Side-chain preferences of a minibinder against a lipocalin-like protein

A phenylalanine on one strand of the target, a lipocalin-like domain-containing protein from Herpotrichiellaceae, lies against two helices of a 79-residue minibinder. All structures and binding outcomes described here are computed, and none is measured.

Target sequence: MAAGAPGSIRSQLIGAWELIEYCAYLPNDESNKIYPMGPDATGIIMYTPDGYMSAQLQTPGQKAFGERSGSKVGHDADWATVGRNYTAYTGAFYLDERGDDKGRPVLMHNMRFSNLPYLRGDHQRRIMKFVDESDGRYLVLSLDDPLKFDGEERLIRVRWRRLPLNQASTPP

Starting binder: MSRYEERMEELYDLQDRYAERAKRNRGKESAEDDFSDLLDEFDDLFGDGDDDPDDLADYREELIRFMYFLAFFGVNFAN

This is the structural model for those sequences.
Amino acid sequence: MAAGAPGSIRSQLIGAWELIEYCAYLPNDESNKIYPMGPDATGIIMYTPDGYMSAQLQTPGQKAFGERSGSKVGHDADWATVGRNYTAYTGAFYLDERGDDKGRPVLMHNMRFSNLPYLRGDHQRRIMKFVDESDGRYLVLSLDDPLKFDGEERLIRVRWRRLPLNQASTPP
Amino acid sequence: MSRYEERMEELYDLQDRYAERAKRNRGKESAEDDFSDLLDEFDDLFGDGDDDPDDLADYREELIRFMYFLAFFGVNFAN
């Protein structure tokens, strides 16, 4: 379970990436988007040389405990709000660089730990690619096929932007 | 609890029932069929005309977001 060769897809995956976009869009009108976690969801996904990954995603805007319920330690409704706006999972990852029947690299995440009980123990399959833009390198994750709901066919896209190397000795 | 909060709890109950049914039926129904059933249940529960139209639109949008969330992160729909 060594890191991949220099320049390989596996070696380029290693590191940290920040969430830029999570949407379902119409193939024929890419500006027509649905945002399952809202348009300003934030998060980080990380991959280690040892073959493990961790992801955390958050929909922003949750009020501090006490503002809504009057309780600083939180009532059930406060915790429900926190839970509904956070998705986290951690486990091994597997990368088939040879790809699927269309040559697309396939990334699997073993969601061994998650804050969402229905994710725990499952494997998450992603089609992946790297996209270089003027502002950095992106990891783009998607599903094998479009999803059809409510008479519409949409493509899922999750864009993660490479975080810069951080070697600082102290926080800023 | 405000009216909006009460209706959101009803929406969450609907989502929970759907997620549980989808988990039991894994590989037996298409995602499109599952969504159509869910939308029918939403129309039954939220179709009484008592809600503010803007709030009703919010509930429906939340339901659609949930479907895409679950299809991408959820109970292993790819099984």

That phenylalanine is target Phe149. Each candidate is made from, and compared with, the best design so far, called the parent. Edits always refer to the binder.

Ala71Val alters a helix 3 residue that rests against target Leu147 and Phe149. The predicted interaction is essentially unaffected, and the parent stays. Valine keeps Leu147 but loses Phe149, so its extra bulk appears to offer no net gain.

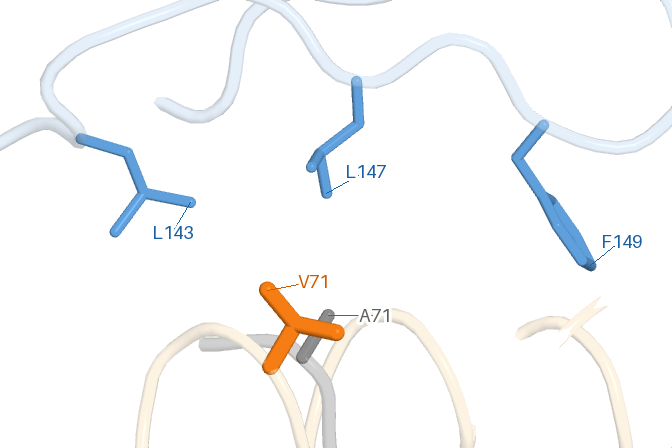
Ala71Val, with the old side chain gray, the new one orange, and target Leu143, Leu147 and Phe149 blue. In every panel, a dashed line is a polar contact in that particular model; the text follows the consensus of the predictions, so the two can differ.

Arg60Met, Arg65Tyr, Tyr68Glu and Phe73His come together. The original residues respectively form a salt bridge with target Asp150, hydrogen-bond to the target Tyr35 backbone, cover a patch around target Ile34 and Phe149, and touch target Tyr22, Leu57 and Tyr89. The combination seems to hurt predicted binding severely and is discarded. No reliable pose emerges, and no single edit can be blamed.

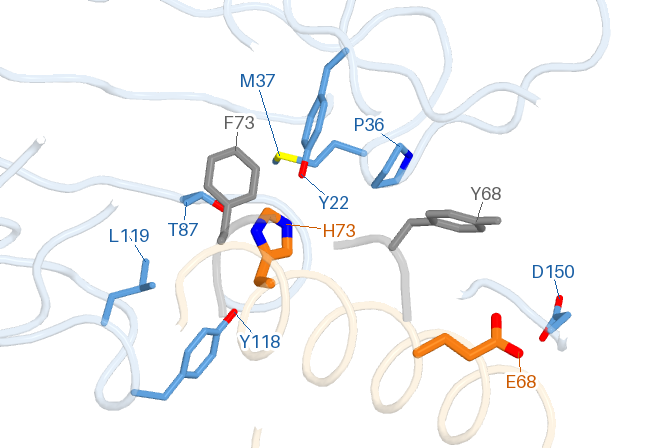
Phe73His and Tyr68Glu, with target residues including Tyr22, Pro36 and Met37.

Glu5Asp, Tyr68Phe, Leu70Met and Asn76Pro follow. Binder Tyr68 covers target Ala24, Ile34, Pro36, Leu147, Phe149 and Arg154, binder Leu70 meets target Tyr118, and the other two make little or no contact. Modelled binding is about as strong as in the parent, which is retained. Phe68 and Met70 preserve the packing, suggesting that the tyrosine hydroxyl is dispensable.

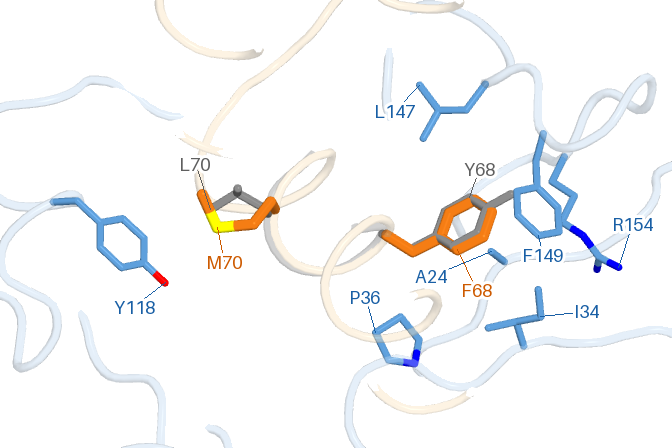
Tyr68Phe and Leu70Met, with target residues including Ile34, Tyr118 and Phe149.

Phe72Lys replaces a helix 3 ring lodged among target Tyr22, Arg126, Leu143, Ile156 and Val158. Versus the parent, this candidate is predicted to be the weaker binder and is dropped. Its placement is uncertain, but a positive charge plausibly fits poorly among nonpolar side chains and an arginine.

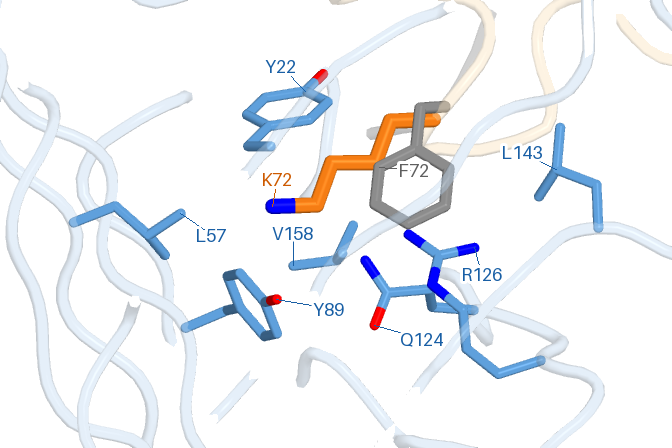
Phe72Lys, with target residues including Tyr22, Arg126 and Leu143.

Glu32Gln neutralizes a helix 2 residue lying against target Lys148. The computed interaction is about the same, and the edit is not kept. Glutamine hydrogen-bonds to that lysine's backbone, perhaps making up for lost charge attraction.

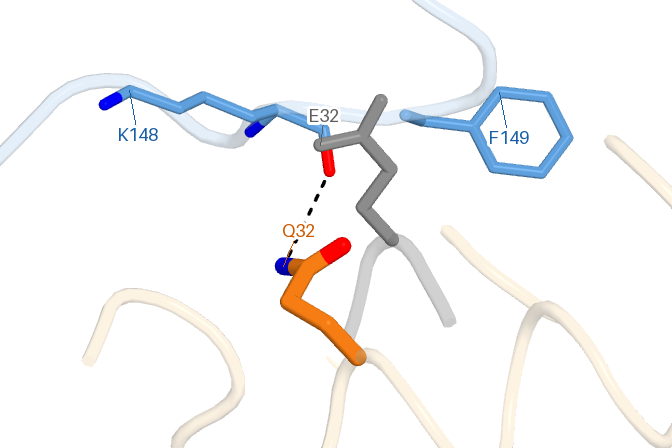
Glu32Gln, with target Lys148 and Phe149.

Phe72Thr puts a small polar residue in place of the ring between target Tyr22, Arg126 and their nonpolar neighbours. The edit seems to help predicted binding, and this candidate becomes the parent. Threonine gives up much of the packing, but keeps the backbone hydrogen bond to target Arg126 and adds a hydrogen bond to target Tyr22. Partnering that tyrosine may matter more than filling the space.

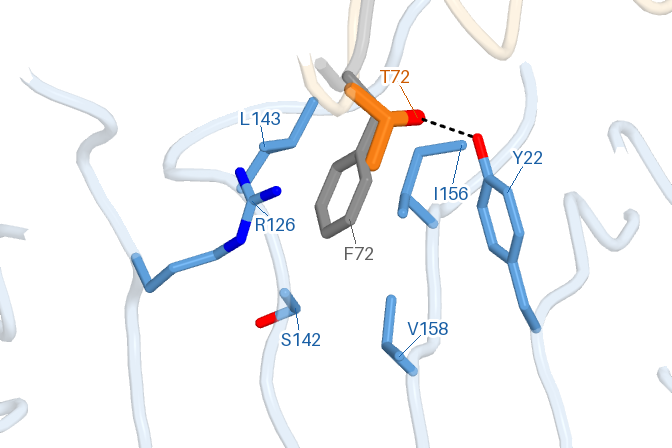
Phe72Thr, with target residues including Tyr22, Arg126 and Ile156.

Tyr12Gly, Ala19Val, Phe35Ile and Ile64Val span all three helices, at residues touching target Arg84, Tyr118, Phe149 and Asp150, respectively. Modelled binding is weaker than in the parent, so none is kept. Gly12 loses target Arg84 and Val64 only grazes target Ile34, while the other two keep their partners. Reduced packing or a helix loosened by glycine could contribute.

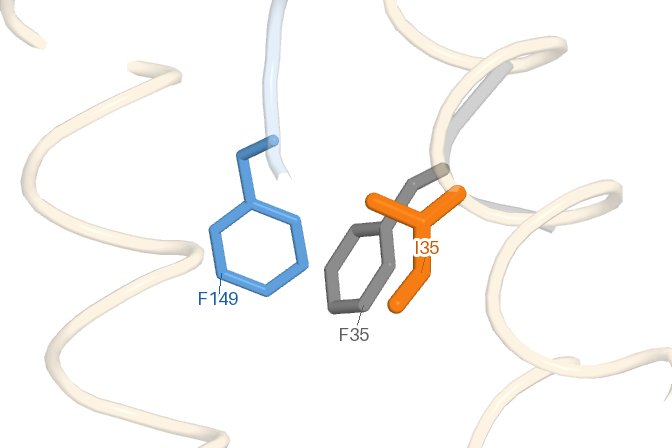
Phe35Ile, with target Phe149.

Tyr68Lys changes the ring covering the patch around target Ile34, Leu147 and Phe149. This candidate is expected to be a far weaker binder than the parent and is set aside. It has no dependable bound arrangement, probably because a charge is costly on a largely nonpolar surface bordered by target Arg154.

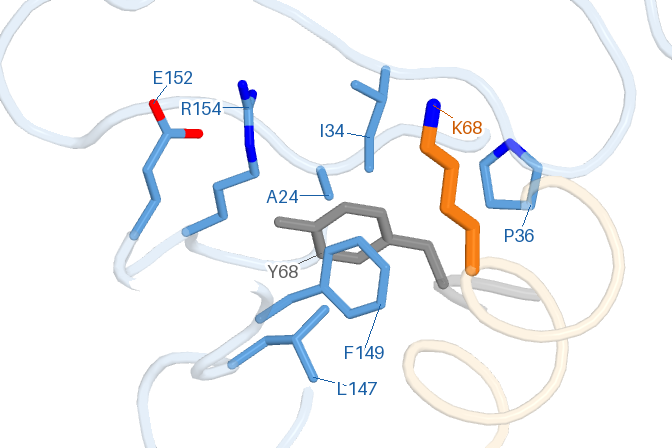
Tyr68Lys, with target residues including Ile34, Phe149 and Arg154.

Arg60Lys alters the helix 3 residue that forms a salt bridge with target Asp150. The predicted interaction benefits, and the edit is carried forward. Lys60 makes no persistent contact in this model, so local contacts do not explain the gain. Elsewhere, binder Lys23 gains a salt bridge with target Asp122, and binder Phe73 trades target Tyr22 and Leu57 for target Thr87 and Met111.

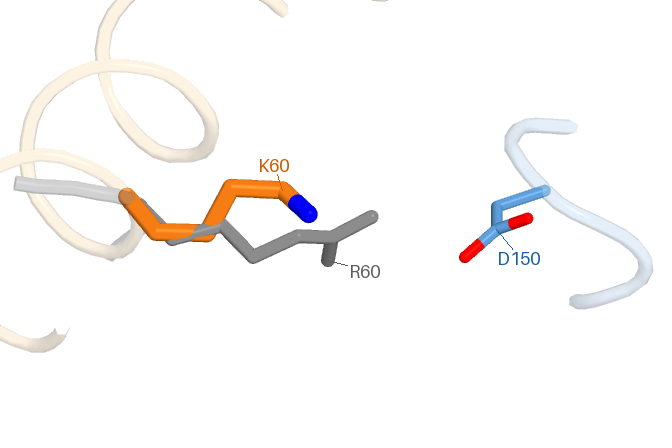
Arg60Lys, with target Asp150.

Asp16Asn, Tyr68Arg, Phe69Ala and Phe73Leu are combined. Binder Asp16 has no stable partner, whereas the three rings reach target residues including Phe149, Met37 and Tyr89, respectively. The set seems to hurt computed binding greatly and is rejected. The binder cannot be placed with confidence, plausibly because so much aromatic packing disappears at once.

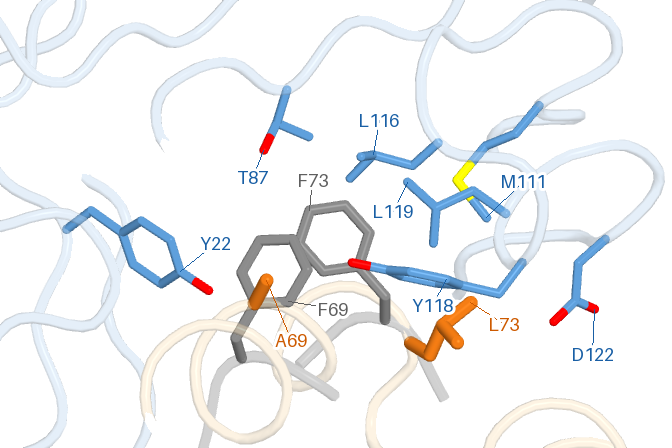
Phe73Leu and Phe69Ala, with target residues including Thr87, Met111 and Leu116.

Tyr68Met substitutes a flexible nonpolar chain for the ring on target Ala24, Ile34, Leu147, Phe149 and Arg154. Modelled binding is much weaker than in the parent, which stays. Methionine reaches target Pro36 but loses target Ile34, Leu147 and Arg154. The patch apparently requires a suitable shape as well as hydrophobicity.

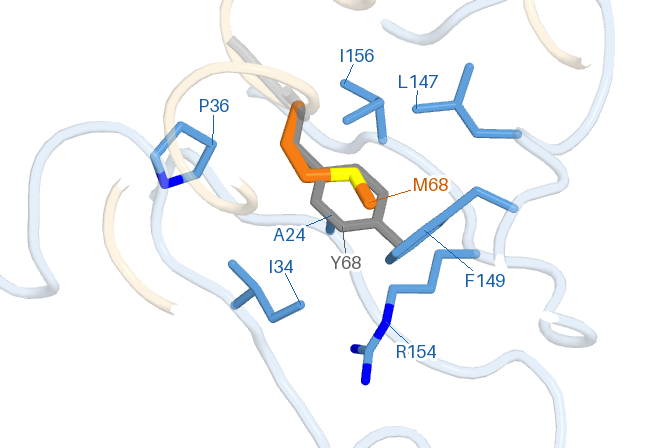
Tyr68Met, with target residues including Ile34, Pro36 and Leu147.

Ala19His, Ile64Met, Arg65Trp and Thr72Glu come next. In the parent, Ala19 touches target Tyr118, Ile64 brushes target Ile34, and Arg65 and Thr72 hydrogen-bond to the target Tyr35 backbone and target Tyr22, respectively. This candidate is predicted to be by far the weaker binder and is dropped. No trustworthy pose results; crowding or a buried glutamate could be responsible, but the effects cannot be separated.

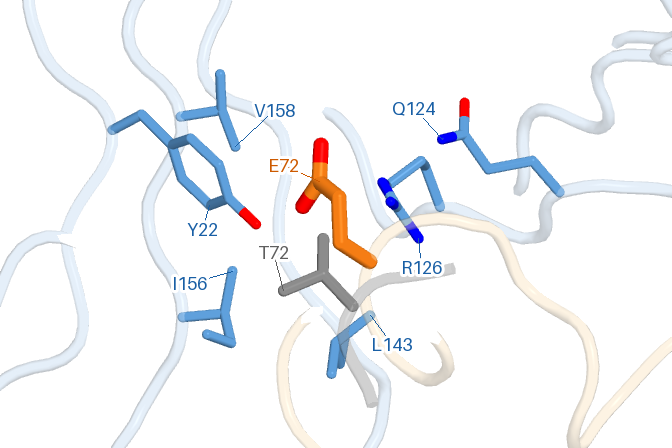
Thr72Glu, with target residues including Tyr22, Gln124 and Arg126.

Lys23Ala, Tyr68Ile, Val75Pro and Asn76Ser are made together. Binder Lys23 engages target Tyr118, Arg120 and Asp122, and binder Tyr68 covers the nonpolar patch. In the loop after helix 3, Val75 meets target Tyr118 and binder Asn76 has no lasting contact. The predicted interaction benefits, and all four edits enter the parent. Ile68 adds target Pro36 and Ile156 while releasing target Arg154, and Ala23 and Pro75 of the binder both rest on target Tyr118. Ser76 hydrogen-bonds to target Asp122 and the target His123 backbone, perhaps replacing the lysine's polar links. The gain belongs to the set as a whole.

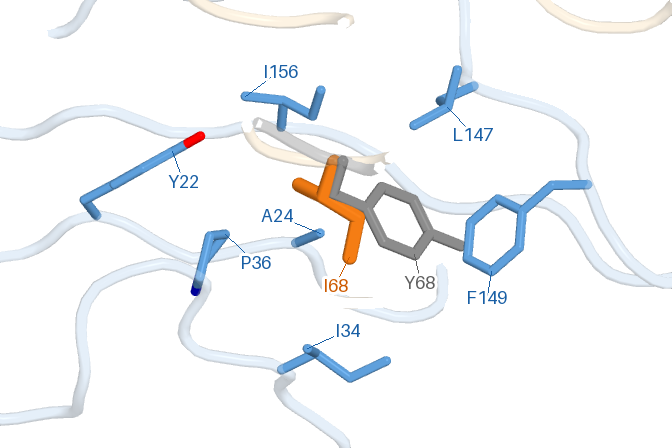
Tyr68Ile, with target residues including Pro36, Phe149 and Ile156.

Thr72Phe restores the starting ring where threonine hydrogen-bonds to target Tyr22 and touches target Ile156. The edit seems to hurt predicted binding, so threonine stays. Phenylalanine reaches further, to target Ser142, Leu143 and Val158, but forfeits the bond to the tyrosine, supporting the inference that this bond outweighs broader packing.

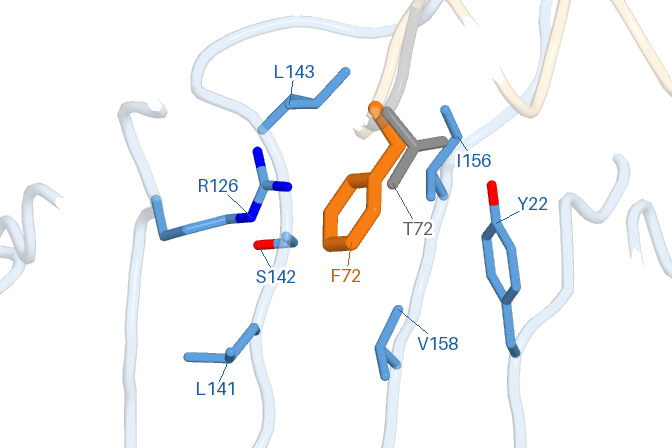
Thr72Phe, with target residues including Tyr22, Leu143 and Val158.

Ile68Phe replaces the branched chain lying on target Ala24, Ile34, Pro36, Leu147, Phe149 and Ile156. Modelled binding is weaker than in the parent, and isoleucine is retained. Phe68 gains target Arg154 and a backbone hydrogen bond to target Tyr22, but it and binder Thr72 both lose target Ile156, and helix 2 sheds some packing. The compact isoleucine may let its neighbours sit closer.

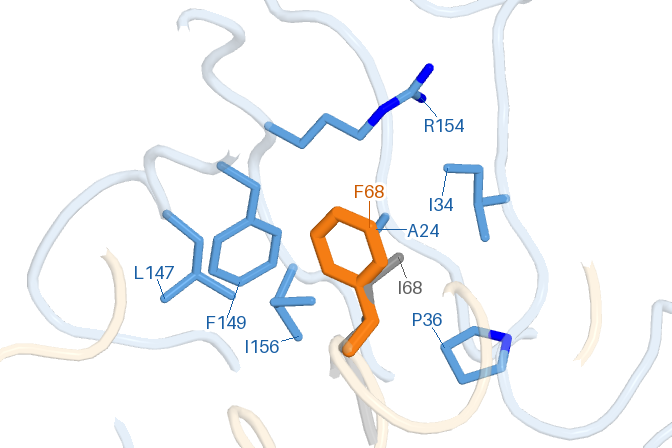
Ile68Phe, with target residues including Leu147, Arg154 and Ile156.

Glu32Gln is tested on the current parent, where glutamate again lies against target Lys148. This candidate is predicted to be the weaker binder and is not kept. Glutamine bonds to the lysine's backbone as before, but binder Phe35, Thr72 and Pro75 lose target Phe149, Ile156 and Tyr118, respectively. Since the edit is neutral in the starting design, its effect seems to depend on the surrounding interface.

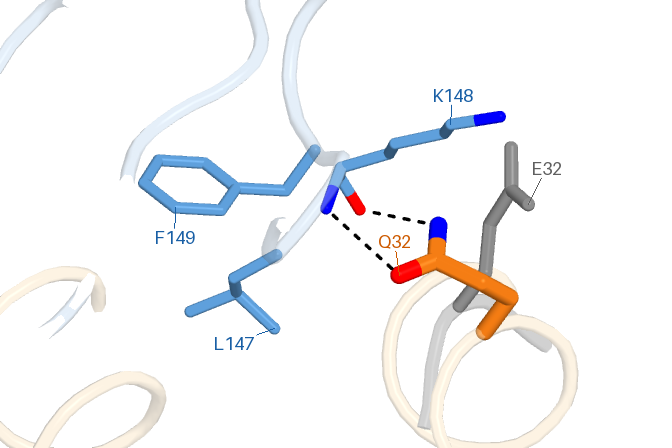
Glu32Gln, with target Leu147, Lys148 and Phe149.

The best design overall carries Lys23Ala, Arg60Lys, Tyr68Ile, Phe72Thr, Val75Pro and Asn76Ser. It has a confidently modelled interface and is predicted to bind far better than the start.

Final binder: MSRYEERMEELYDLQDRYAERAARNRGKESAEDDFSDLLDEFDDLFGDGDDDPDDLADYKEELIRFMIFLATFGPSFAN

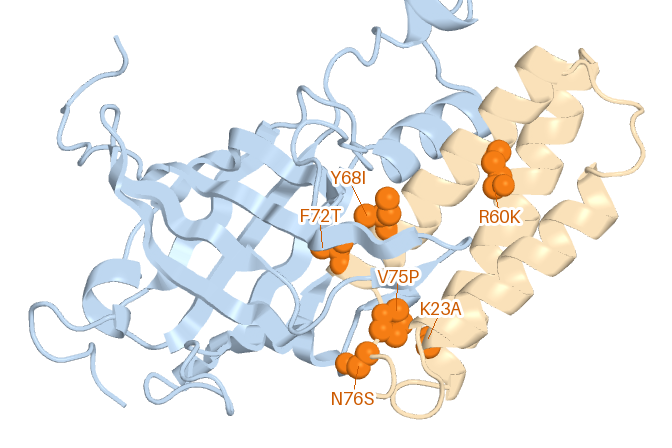
The whole final complex, with the target pale blue, the binder pale orange and side chains that differ from the start as orange spheres.

The predictions favor an interface carried by binder helix 3. Position 68 suits a branched nonpolar isoleucine, and position 72 a small threonine able to hydrogen-bond to target Tyr22. Phenylalanines at 69 and 73 cover the surface around target Met37 and Tyr89, although neither is tested alone. Lysine is preferred to arginine at 60, and in the final model it does form a salt bridge with target Asp150. Around this core, the favored design has Glu32 beside target Lys148, Phe35 on target Phe149 and, as part of a combined change, Pro75 on target Tyr118 and Ser76 bonded to target Asp122. The predictions argue against charged residues at 68 or 72, most directly lysine, against methionine at 68, and against replacing either Ile68 or Thr72 with phenylalanine.